The site on this enoyl-CoA hydratase/isomerase family protein from Pseudomonadota posed a mixed chemical problem. An antibody Fv had to cover helices bearing both amides and small nonpolar side chains, while also meeting loops whose aspartates are costly to bury without polar partners.

Target sequence: MSYRHLILDIDRSRHVATITLNKPERLNAIDQQDKTDIVDVLQTVQNDDDVWAIIWTGAGRGFCSGADLQGPVPHTTDESLNALLDEDTWVSHQGAALYAIDKPMIAAVNGVAAGAGFSLALCCDLRVGTSHSRFVTVFAERSLPPEGGMSFLLARIVGLSRAMDLCLTSRRVEADEAFRIGLLDRLVPEVN

Starting Fv: VH: EVQLVESGGGLVKPGGSLRLSCAASGFRIAHRIPSWVRQTPEKRLEWVATIKKHYSETYFPDSVQGRFTISRDNAKNSLYLQMNSLRAEDTAVYYCARSILLIGQYTFDSWGQGTTVTVSS VL: DIVMTQTPLSLSVTPGQPASISCKSSQSLVRFNGYNYLNWYLQKPGQSPQLLIYLGSNRASGVPDRFSGSGSGTDFTLKISRVEAEDVGVYYCLQNLQHSRTFGGGTKVEIK

Structure prediction before any mutation:
């Protein structure tokens, strides 16, 4: 496929599309072009009658470490408000695109899922991990709307009390705890 | 070639019921988000029902909520609209429509020829 | 619900002349992604509706380039640069922002 930092692989015999975030040197952090590519890959797989299910994963050791901001200086300068809002509106753009998908989505959480990466995993129907899976809510307390934001999805999965704990502390959740609290639906051995 | 063929329309008394069918060909209804849209005698178009595959979620406007249900039979590649407690204002041509995802929202890209429902005493 | 208001209710157009149809929504149809969730449909006599324009300005496949959509936010326009006999029918705008889609009342285009 023609994406800069995504690999789309469609197994037409098993009817599964695998979308791999492919910037392993930055733990698959998502920049502005990657957001656009995510919207495009999602409509590609939704509109493909050979795709019955979608798997998200990351290349290398991480799942997705969040937004790739390249430092704060460009968006703290006098750049246009629209450009700044686009950088801060990940949930509005990506969340809406992910919610529009009407096919099963599974996150194969192969490593760290932080910020926007955690949000991507929460938008999936199921999360499967290994002992390397980790979850961090580095941006969950930002501009998330209460009725449809990542705090809401997290509370539906782990319960309100734990969701508040994770959002307020931004603490790291290791794989065993993630499985115990229901954040991971399956915990599988590493196959290497 | 994408085709949608509606059937099951007819004359029914107020309070009665009808079941509409839509046979799809050229695509799999199981992998799409189909809808029903009706056209009143005054030529107004009104969305009536949508069914998603995921969690079998269904959506209706307030005007038909609780009276209409939507379902599909993936083996027959067909969509159904069960209409109960019919009223005179439900008189319309009922279209089955397919959607395609375009930039985070579904667009009606193909419509059937319609089936006529008349609710009259 | 988002109310869609179309004007005029009807047009009589000499063949080869332009036509313009207005559609106004009771609230903005722009999402944060910058796209306008407004579609246009044509229903020719005896036929079902067919998609002409999606996302405010994009022509659907097979739609002649004499059709163009423009506008943003709450005000949208469909233009036909040169009306042909095959363009006769009723034109509808549709807000596609919410699940509860709503249509404009329609604009009938006739040939003089």
């Amino acid at each position: 496929m023609s994406y800069r930092h995504l690999i789309l692989d469609i197994d037409r015999s098993r009817h599964v599309a695998t979308i791999t975030l492919n910037k392993p040197e930055r733990l698959n952090a998502i920049d502005q072009q990657d957001k656009t590519d995510i919207v495009d890959v999602l409509q590609t797989v939704q509109n493909d009658d050979d795709v019955w299910a979608i798997i998200w994963t990351g290349a290398g050791r991480g799942f997705c470490s969040g937004a790739d901001l390249q430092g704060p200086v460009p968006h703290t300068t006098d750049e246009s408000l629209n450009a700044l809002l686009d950088e801060d509106t990940w949930v509005s753009h990506q969340g809406a695109a992910l919610y529009a998908i009407d096919k099963p989505m599974i996150a194969a959480v192969n490593g760290v899922a932080a910020g926007a990466g955690f949000s991507l995993a929460l938008c999936c129907d199921l999360r499967v991990g290994t002992s390397h899976s980790r979850f961090v809510t580095v941006f969950a307390e930002r501009s998330l709307p209460p009725e449809g934001g990542m705090s809401f999805l997290l509370a539906r999965i782990v319960g309100l009390s734990r969701a508040m704990d994770l959002c307020l502390t931004s603490r790291r959740v290791e794989a065993d705890e993630a499985f115990r609290i229901g954040l991971l639906d399956r915990l599988v051995p590493e196959v290497n | 070639e994408v085709q949608l063929v509606e059937s099951g329309g007819g004359l029914v008394k107020p309070g009665g019921s009808l079941r509409l069918s839509c046979a799809a060909s050229g695509f799999r209804i199981a992998h799409r988000i189909p809808s029903w849209v009706r056209q009143t005698p005054e030529k107004r178009l009104e969305w009536v029902a949508t069914i998603k595959k995921h969690y079998s979620e269904t959506y209706f406007p307030d005007s038909v909520q609780g009276r209409f249900t939507i379902s599909r039979d993936n083996a027959k590649n067909s969509l159904y609209l069960q209409m109960n407690s019919l009223r005179a204002e439900d008189t319309a041509v009922y279209y089955c429509a397919r959607s395609i995802l375009l930039i985070g929202q579904y667009t009606f890209d193909s419509w059937g020829q319609g089936t006529t429902v008349t609710v009259s005493s | 619900d988002i109310v869609m208001t179309q004007t005029p209710l009807s047009l009589s157009v000499t063949p080869g002349q332009p036509a313009s149809i207005s559609c106004k929504s009771s609230q903005s149809l722009v999402r944060f992604n910058g796209y306008n969730y407004l579609n246009w449909y044509l229903q020719k006599p005896g036929q079902s509706p067919q998609l002409l324009i999606y996302l405010g300005s994009n022509r659907a496949s097979g739609v002649p380039d004499r059709f163009s959509g423009s506008g943003s936010g709450t005000d949208f326009t469909l233009k036909i640069s040169r009306v042909e006999a095959e363009d006769v029918g009723v034109y509808y705008c549709l807000q596609n922002l919410q699940h509860s889609r709503t249509f404009g009342g329609g604009t009938k285009v006739e040939i003089k």

All structures, and all gains, losses and ties reported here, were estimated by computation and not measured. Numbering is sequential along each chain; antibody residues are marked heavy or light, and unmarked residues belong to the target. Each mutant was made from, and compared with, the best design so far, called the baseline.

The first mutant swapped heavy Arg28 to Thr, heavy His54 to Arg and heavy Ile103 to Val, and predicted affinity increased. Heavy Arg28 had only grazed Asp49, whereas the threonine packed against it and made a backbone hydrogen bond. At heavy 54, a hydrogen bond to Asp125 became a salt bridge, plausibly because arginine is more reliably charged than histidine. Heavy 103 kept its backbone bond to Gln43. The swaps were not separated, and all three entered the baseline.

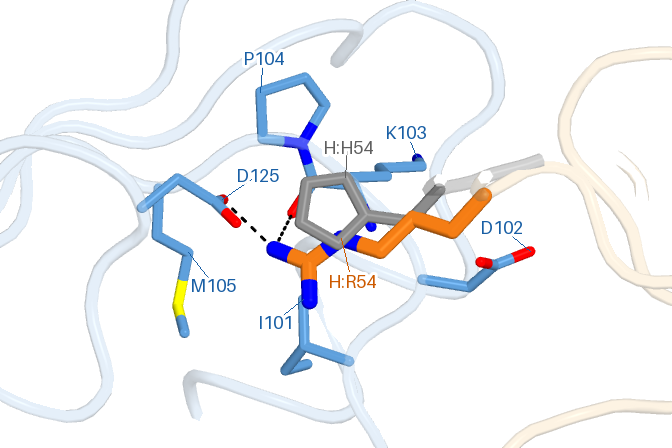
Heavy His54 to Arg near Asp102 and Asp125, with the old side chain gray, the new one orange and target residues blue. Dashes in these pictures mark polar contacts in a single prediction; a bond that most other predictions lack is treated as absent in the text.

Heavy Ile100 to Asn, in CDR-H3, was inferior by the score. Both side chains rested against Asn47, so the contacts offered no clear explanation, although the new amide found no hydrogen bond to the target.

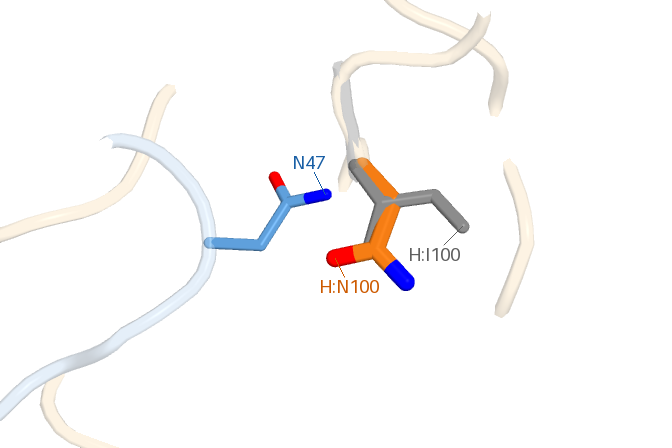
Heavy Ile100 to Asn beside Asn47.

Combining heavy Ile33 to Val, heavy Lys52 to Thr and heavy Tyr106 to Trp decreased predicted affinity. Valine still packed on Asp102, but threonine scarcely reached it and removed a nearby positive charge. Tryptophan kept the bond to the Ala100 backbone, yet lost the tyrosine's hydrogen bond to Gln46 and its packing on Ala100. Heavy His31 also exchanged a bond to Trp52 for contacts with Gln46 and Lys103.

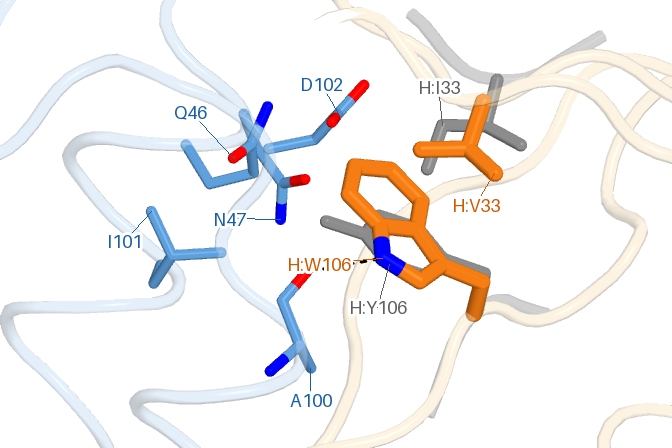
Heavy Tyr106 to Trp and heavy Ile33 to Val, with Gln46, Ala100 and Asp102.

With heavy Thr28 to Lys, heavy Leu101 to Asp and heavy Tyr106 to Met, predicted affinity fell sharply. The complex could not be modelled reliably, leaving the new contacts unknown. Heavy Leu101 had lain against Gln43 and Gln46, where a carboxylate might be costly to bury, but the other swaps could also have contributed.

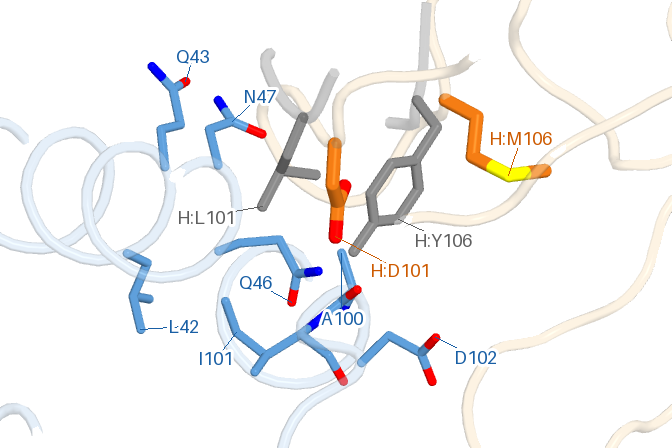
Heavy Leu101 to Asp and heavy Tyr106 to Met, laid onto the baseline pose near Gln43, Gln46 and Ala100.

Heavy Lys52 to Ile with heavy Arg54 to Asn was far inferior by the score, and its placement was likewise uncertain. The pair stripped two positive charges from the part of CDR-H2 facing Asp102 and Asp125, probably leaving those acids poorly compensated.

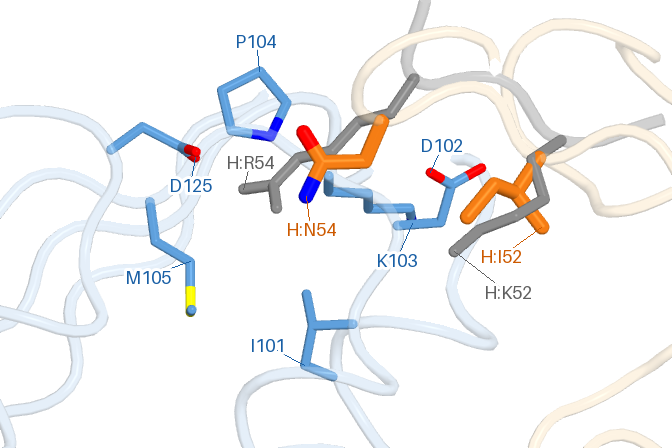
Heavy Arg54 to Asn and heavy Lys52 to Ile, with Asp102 and Asp125.

Swapping heavy Thr28 to Tyr and heavy Arg32 to Asn left predicted affinity about level, and the baseline stood. Tyrosine preserved the packing and backbone bond at Asp49. Asparagine gave up the arginine's salt bridge to Asp49 and its contacts with Asn47. Why this cost so little was unclear; the two swaps may have offset each other.

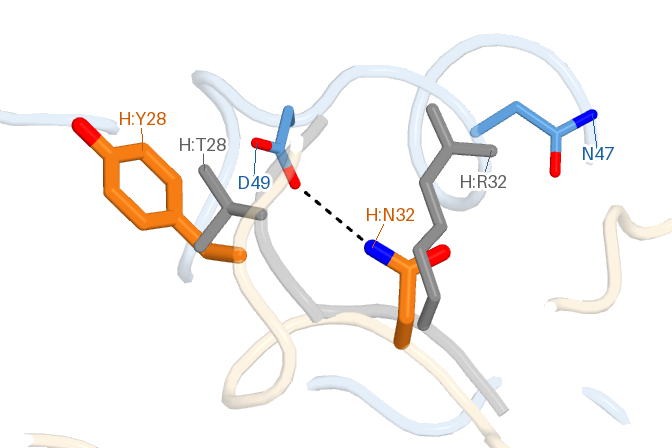
Heavy Thr28 to Tyr and heavy Arg32 to Asn near Asn47 and Asp49.

The set of heavy Lys53 to Ile, heavy Ser56 to Arg and heavy Tyr106 to Leu was expected to hurt. Isoleucine kept the backbone bond to Asp102 and added packing there and on Lys103, while heavy 56 stayed clear of the target. Leucine, lacking the ring and hydroxyl, lost the hydrogen bonds to Gln46 and Ala100, a plausible source of the decline. Light Phe32 also left Ser92.

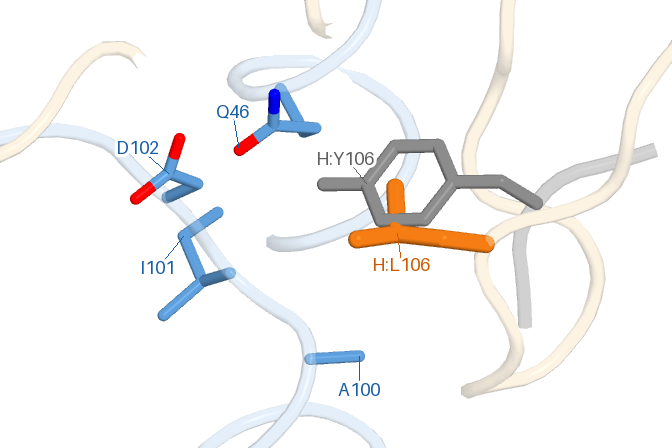
Heavy Tyr106 to Leu beside Gln46 and Ala100.

Heavy Gly104 to Phe with light Tyr37 to Phe was superior by the score. Where glycine had only skimmed the helix, the new ring packed against Val39, His93, Ala96 and Ala97, and light Phe32 gained contact with Ala96, although some packing elsewhere lapsed. Light 37 had no lasting target contact in either form. Covering this largely nonpolar patch was thus the likelier cause, though it was not tested alone. Both swaps were carried forward.

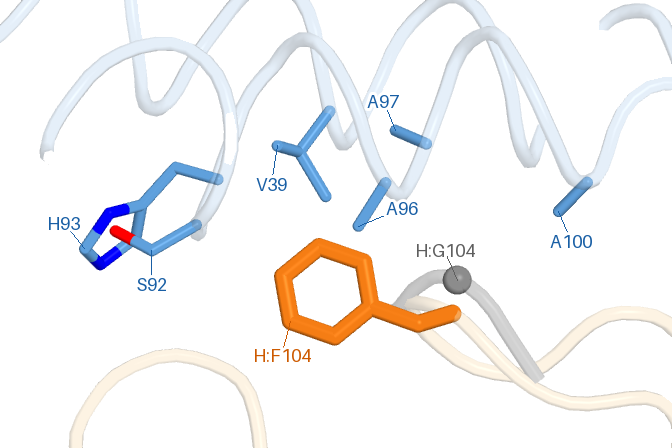
Heavy Gly104 to Phe among Val39, His93, Ala96 and Ala97.

Heavy His31 to Gly with heavy Thr107 to Ser was neutral by the score and was not kept. Glycine gave up the histidine's packing on Asp49 and Trp52 and its hydrogen bond to Trp52, while heavy 107 remained off the interface. Those histidine contacts therefore appeared dispensable.

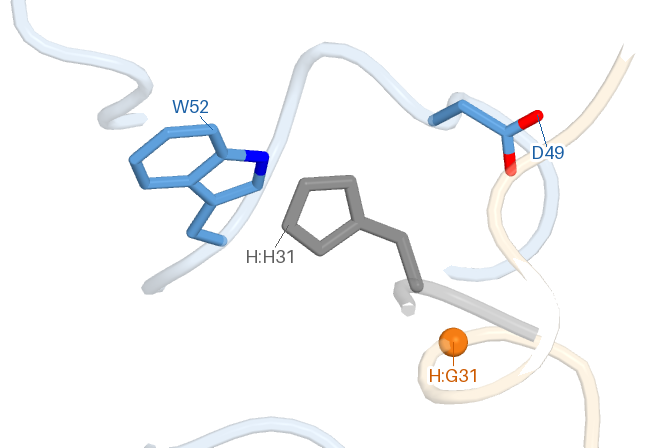
Heavy His31 to Gly near Asp49 and Trp52.

Heavy Lys52 to Arg, on its own, increased predicted affinity and joined the baseline. Lysine had merely packed on Asp102; arginine formed a salt bridge with it and bonded to the backbones of Tyr99 and Ile101. Heavy Arg54 also gained backbone partners in Leu98 and Cys123 while losing Lys103. As the charge was unchanged, the gain probably reflected the guanidinium group's reach and multiple hydrogen bond donors.

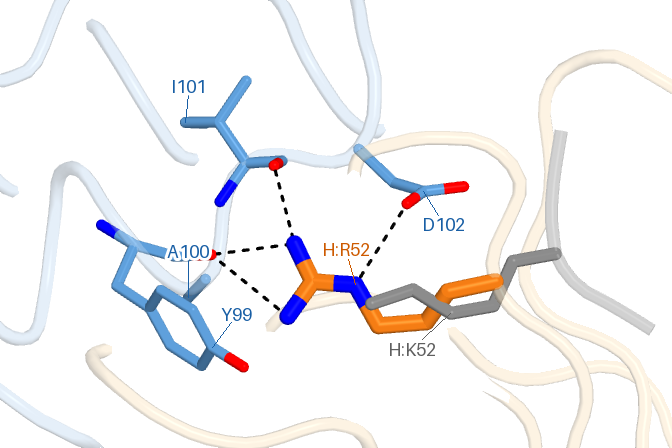
Heavy Lys52 to Arg with Tyr99, Ile101 and Asp102.

For heavy Arg32 to Ser with heavy Arg54 to Asn, the predicted decrease in affinity was large. Serine lost hold of Asn47 and Asp49. Asparagine hydrogen bonded to Asp102, but could not replace the salt bridge to Asp125 or the bonds to the Leu98, Ile101 and Cys123 backbones. Heavy Arg52 lost its bonds to the target backbone too, suggesting that the neighboring arginines worked together.

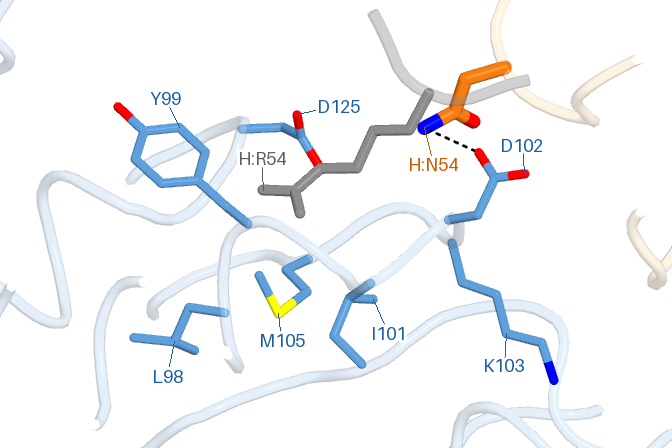
Heavy Arg54 to Asn near Leu98, Ile101, Asp102 and Asp125.

Light Phe32 to Leu made little difference to predicted affinity and was not adopted. Leucine still touched Ser92 but no longer His93 or Ala96, implying that the ring's wider coverage added little.

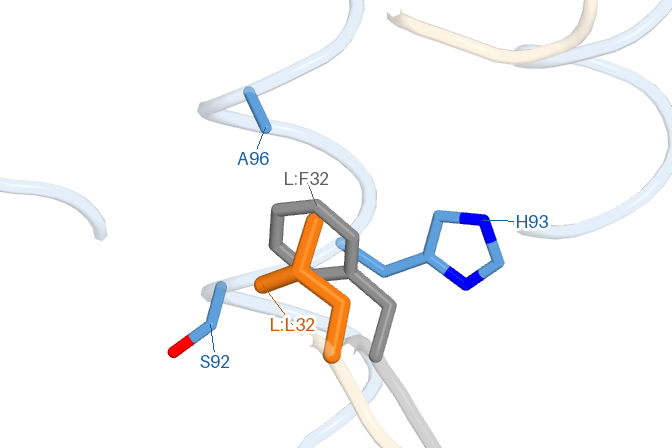
Light Phe32 to Leu beside Ser92, His93 and Ala96.

The single swap of heavy Tyr106 to Arg was expected to hurt. Tyrosine had packed on Gln46 and Ala100 and bonded to the Ala100 backbone, whereas arginine only brushed Tyr99 and Ala100. This uncharged spot seemed to suit a hydroxyl-bearing ring, consistent with the declines in the mutants carrying tryptophan, methionine or leucine there.

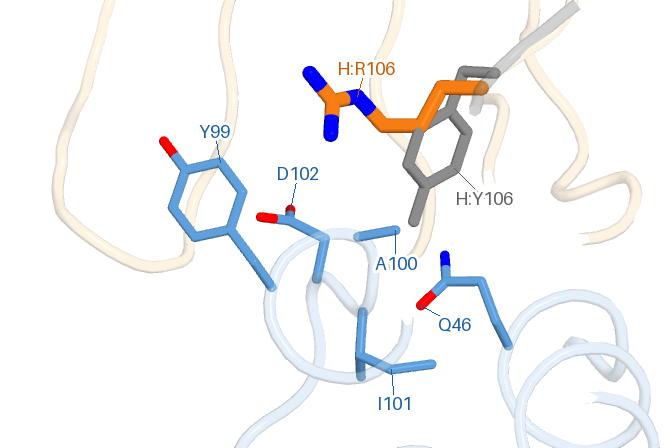
Heavy Tyr106 to Arg with Gln46, Tyr99 and Ala100.

Predicted affinity decreased for heavy Arg32 to Ser paired with light Arg31 to Pro. Serine again forfeited the contacts with Asn47 and Asp49, although heavy Thr28 gained a hydrogen bond to Asp49. Light Arg31 had only a marginal contact with Pro145, so the heavy swap was the likelier cause, unless proline disturbed its own loop.

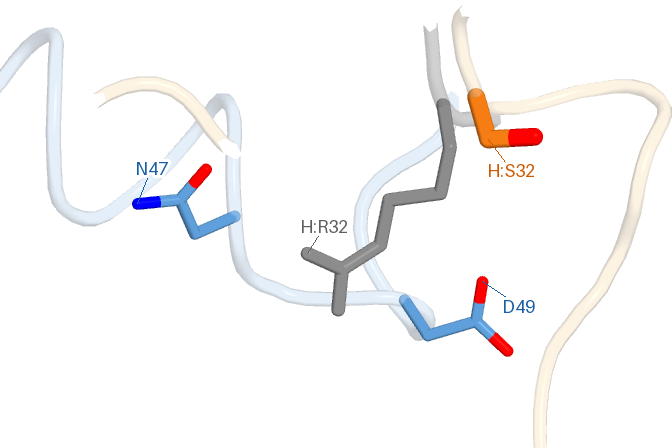
Heavy Arg32 to Ser near Asn47 and Asp49.

Heavy Arg54 to Asn alone was inferior by the score. The Asp125 salt bridge and the bonds from both CDR-H2 arginines to the target backbone again disappeared, as did the packing of heavy Tyr55 on Tyr99. The decline was smaller than when heavy Arg32 to Ser accompanied it, indicating that the serine had added a cost of its own.

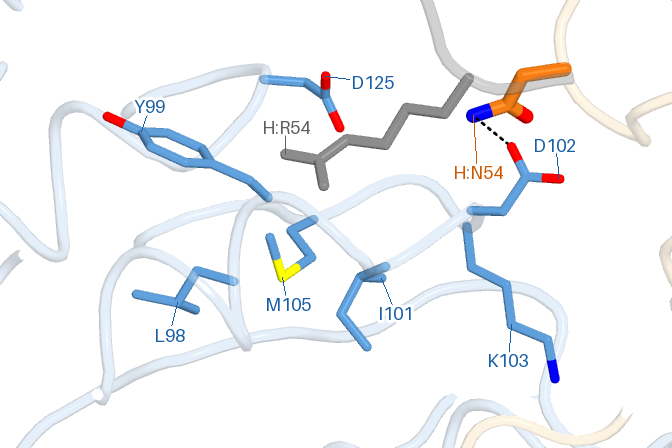
Heavy Arg54 to Asn with Leu98, Tyr99, Ile101, Asp102 and Asp125.

The best design overall carried heavy Thr28, Arg52, Arg54, Val103 and Phe104, plus light Phe37. It was far superior to the start by the score, and its interface was modelled with confidence.

Final Fv: VH: EVQLVESGGGLVKPGGSLRLSCAASGFTIAHRIPSWVRQTPEKRLEWVATIRKRYSETYFPDSVQGRFTISRDNAKNSLYLQMNSLRAEDTAVYYCARSILLVFQYTFDSWGQGTTVTVSS VL: DIVMTQTPLSLSVTPGQPASISCKSSQSLVRFNGYNFLNWYLQKPGQSPQLLIYLGSNRASGVPDRFSGSGSGTDFTLKISRVEAEDVGVYYCLQNLQHSRTFGGGTKVEIK

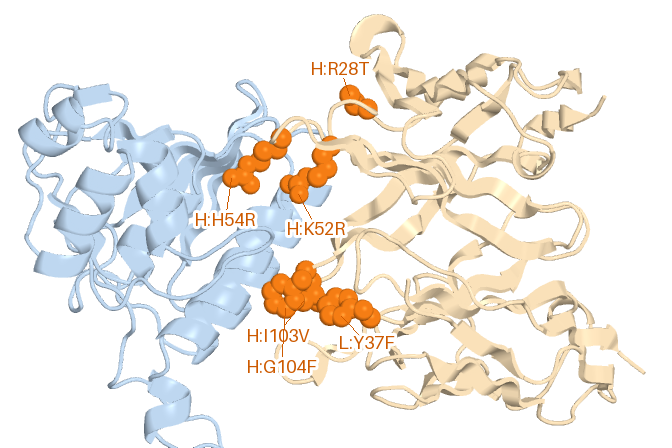
The final complex, with the target pale blue, the Fv pale orange and side chains differing from the start as orange spheres.

For this target, the predictions favored arginine at heavy 52 and 54, pairing with Asp102 and Asp125 while bonding to the nearby backbone. They favored tyrosine at heavy 106 against Gln46 and Ala100, isoleucine over asparagine at heavy 100 and, from a paired swap, an aromatic ring at heavy 104 over Val39, His93, Ala96 and Ala97. Arginine at heavy 32, facing Asp49, was preferred to serine, although asparagine was tolerated alongside heavy Tyr28. Heavy 31 and light 32 accepted smaller side chains. The predictions argued against short neutral residues opposite Asp102 and Asp125, against replacing heavy Tyr106 and, more tentatively, against an acid in place of heavy Leu101.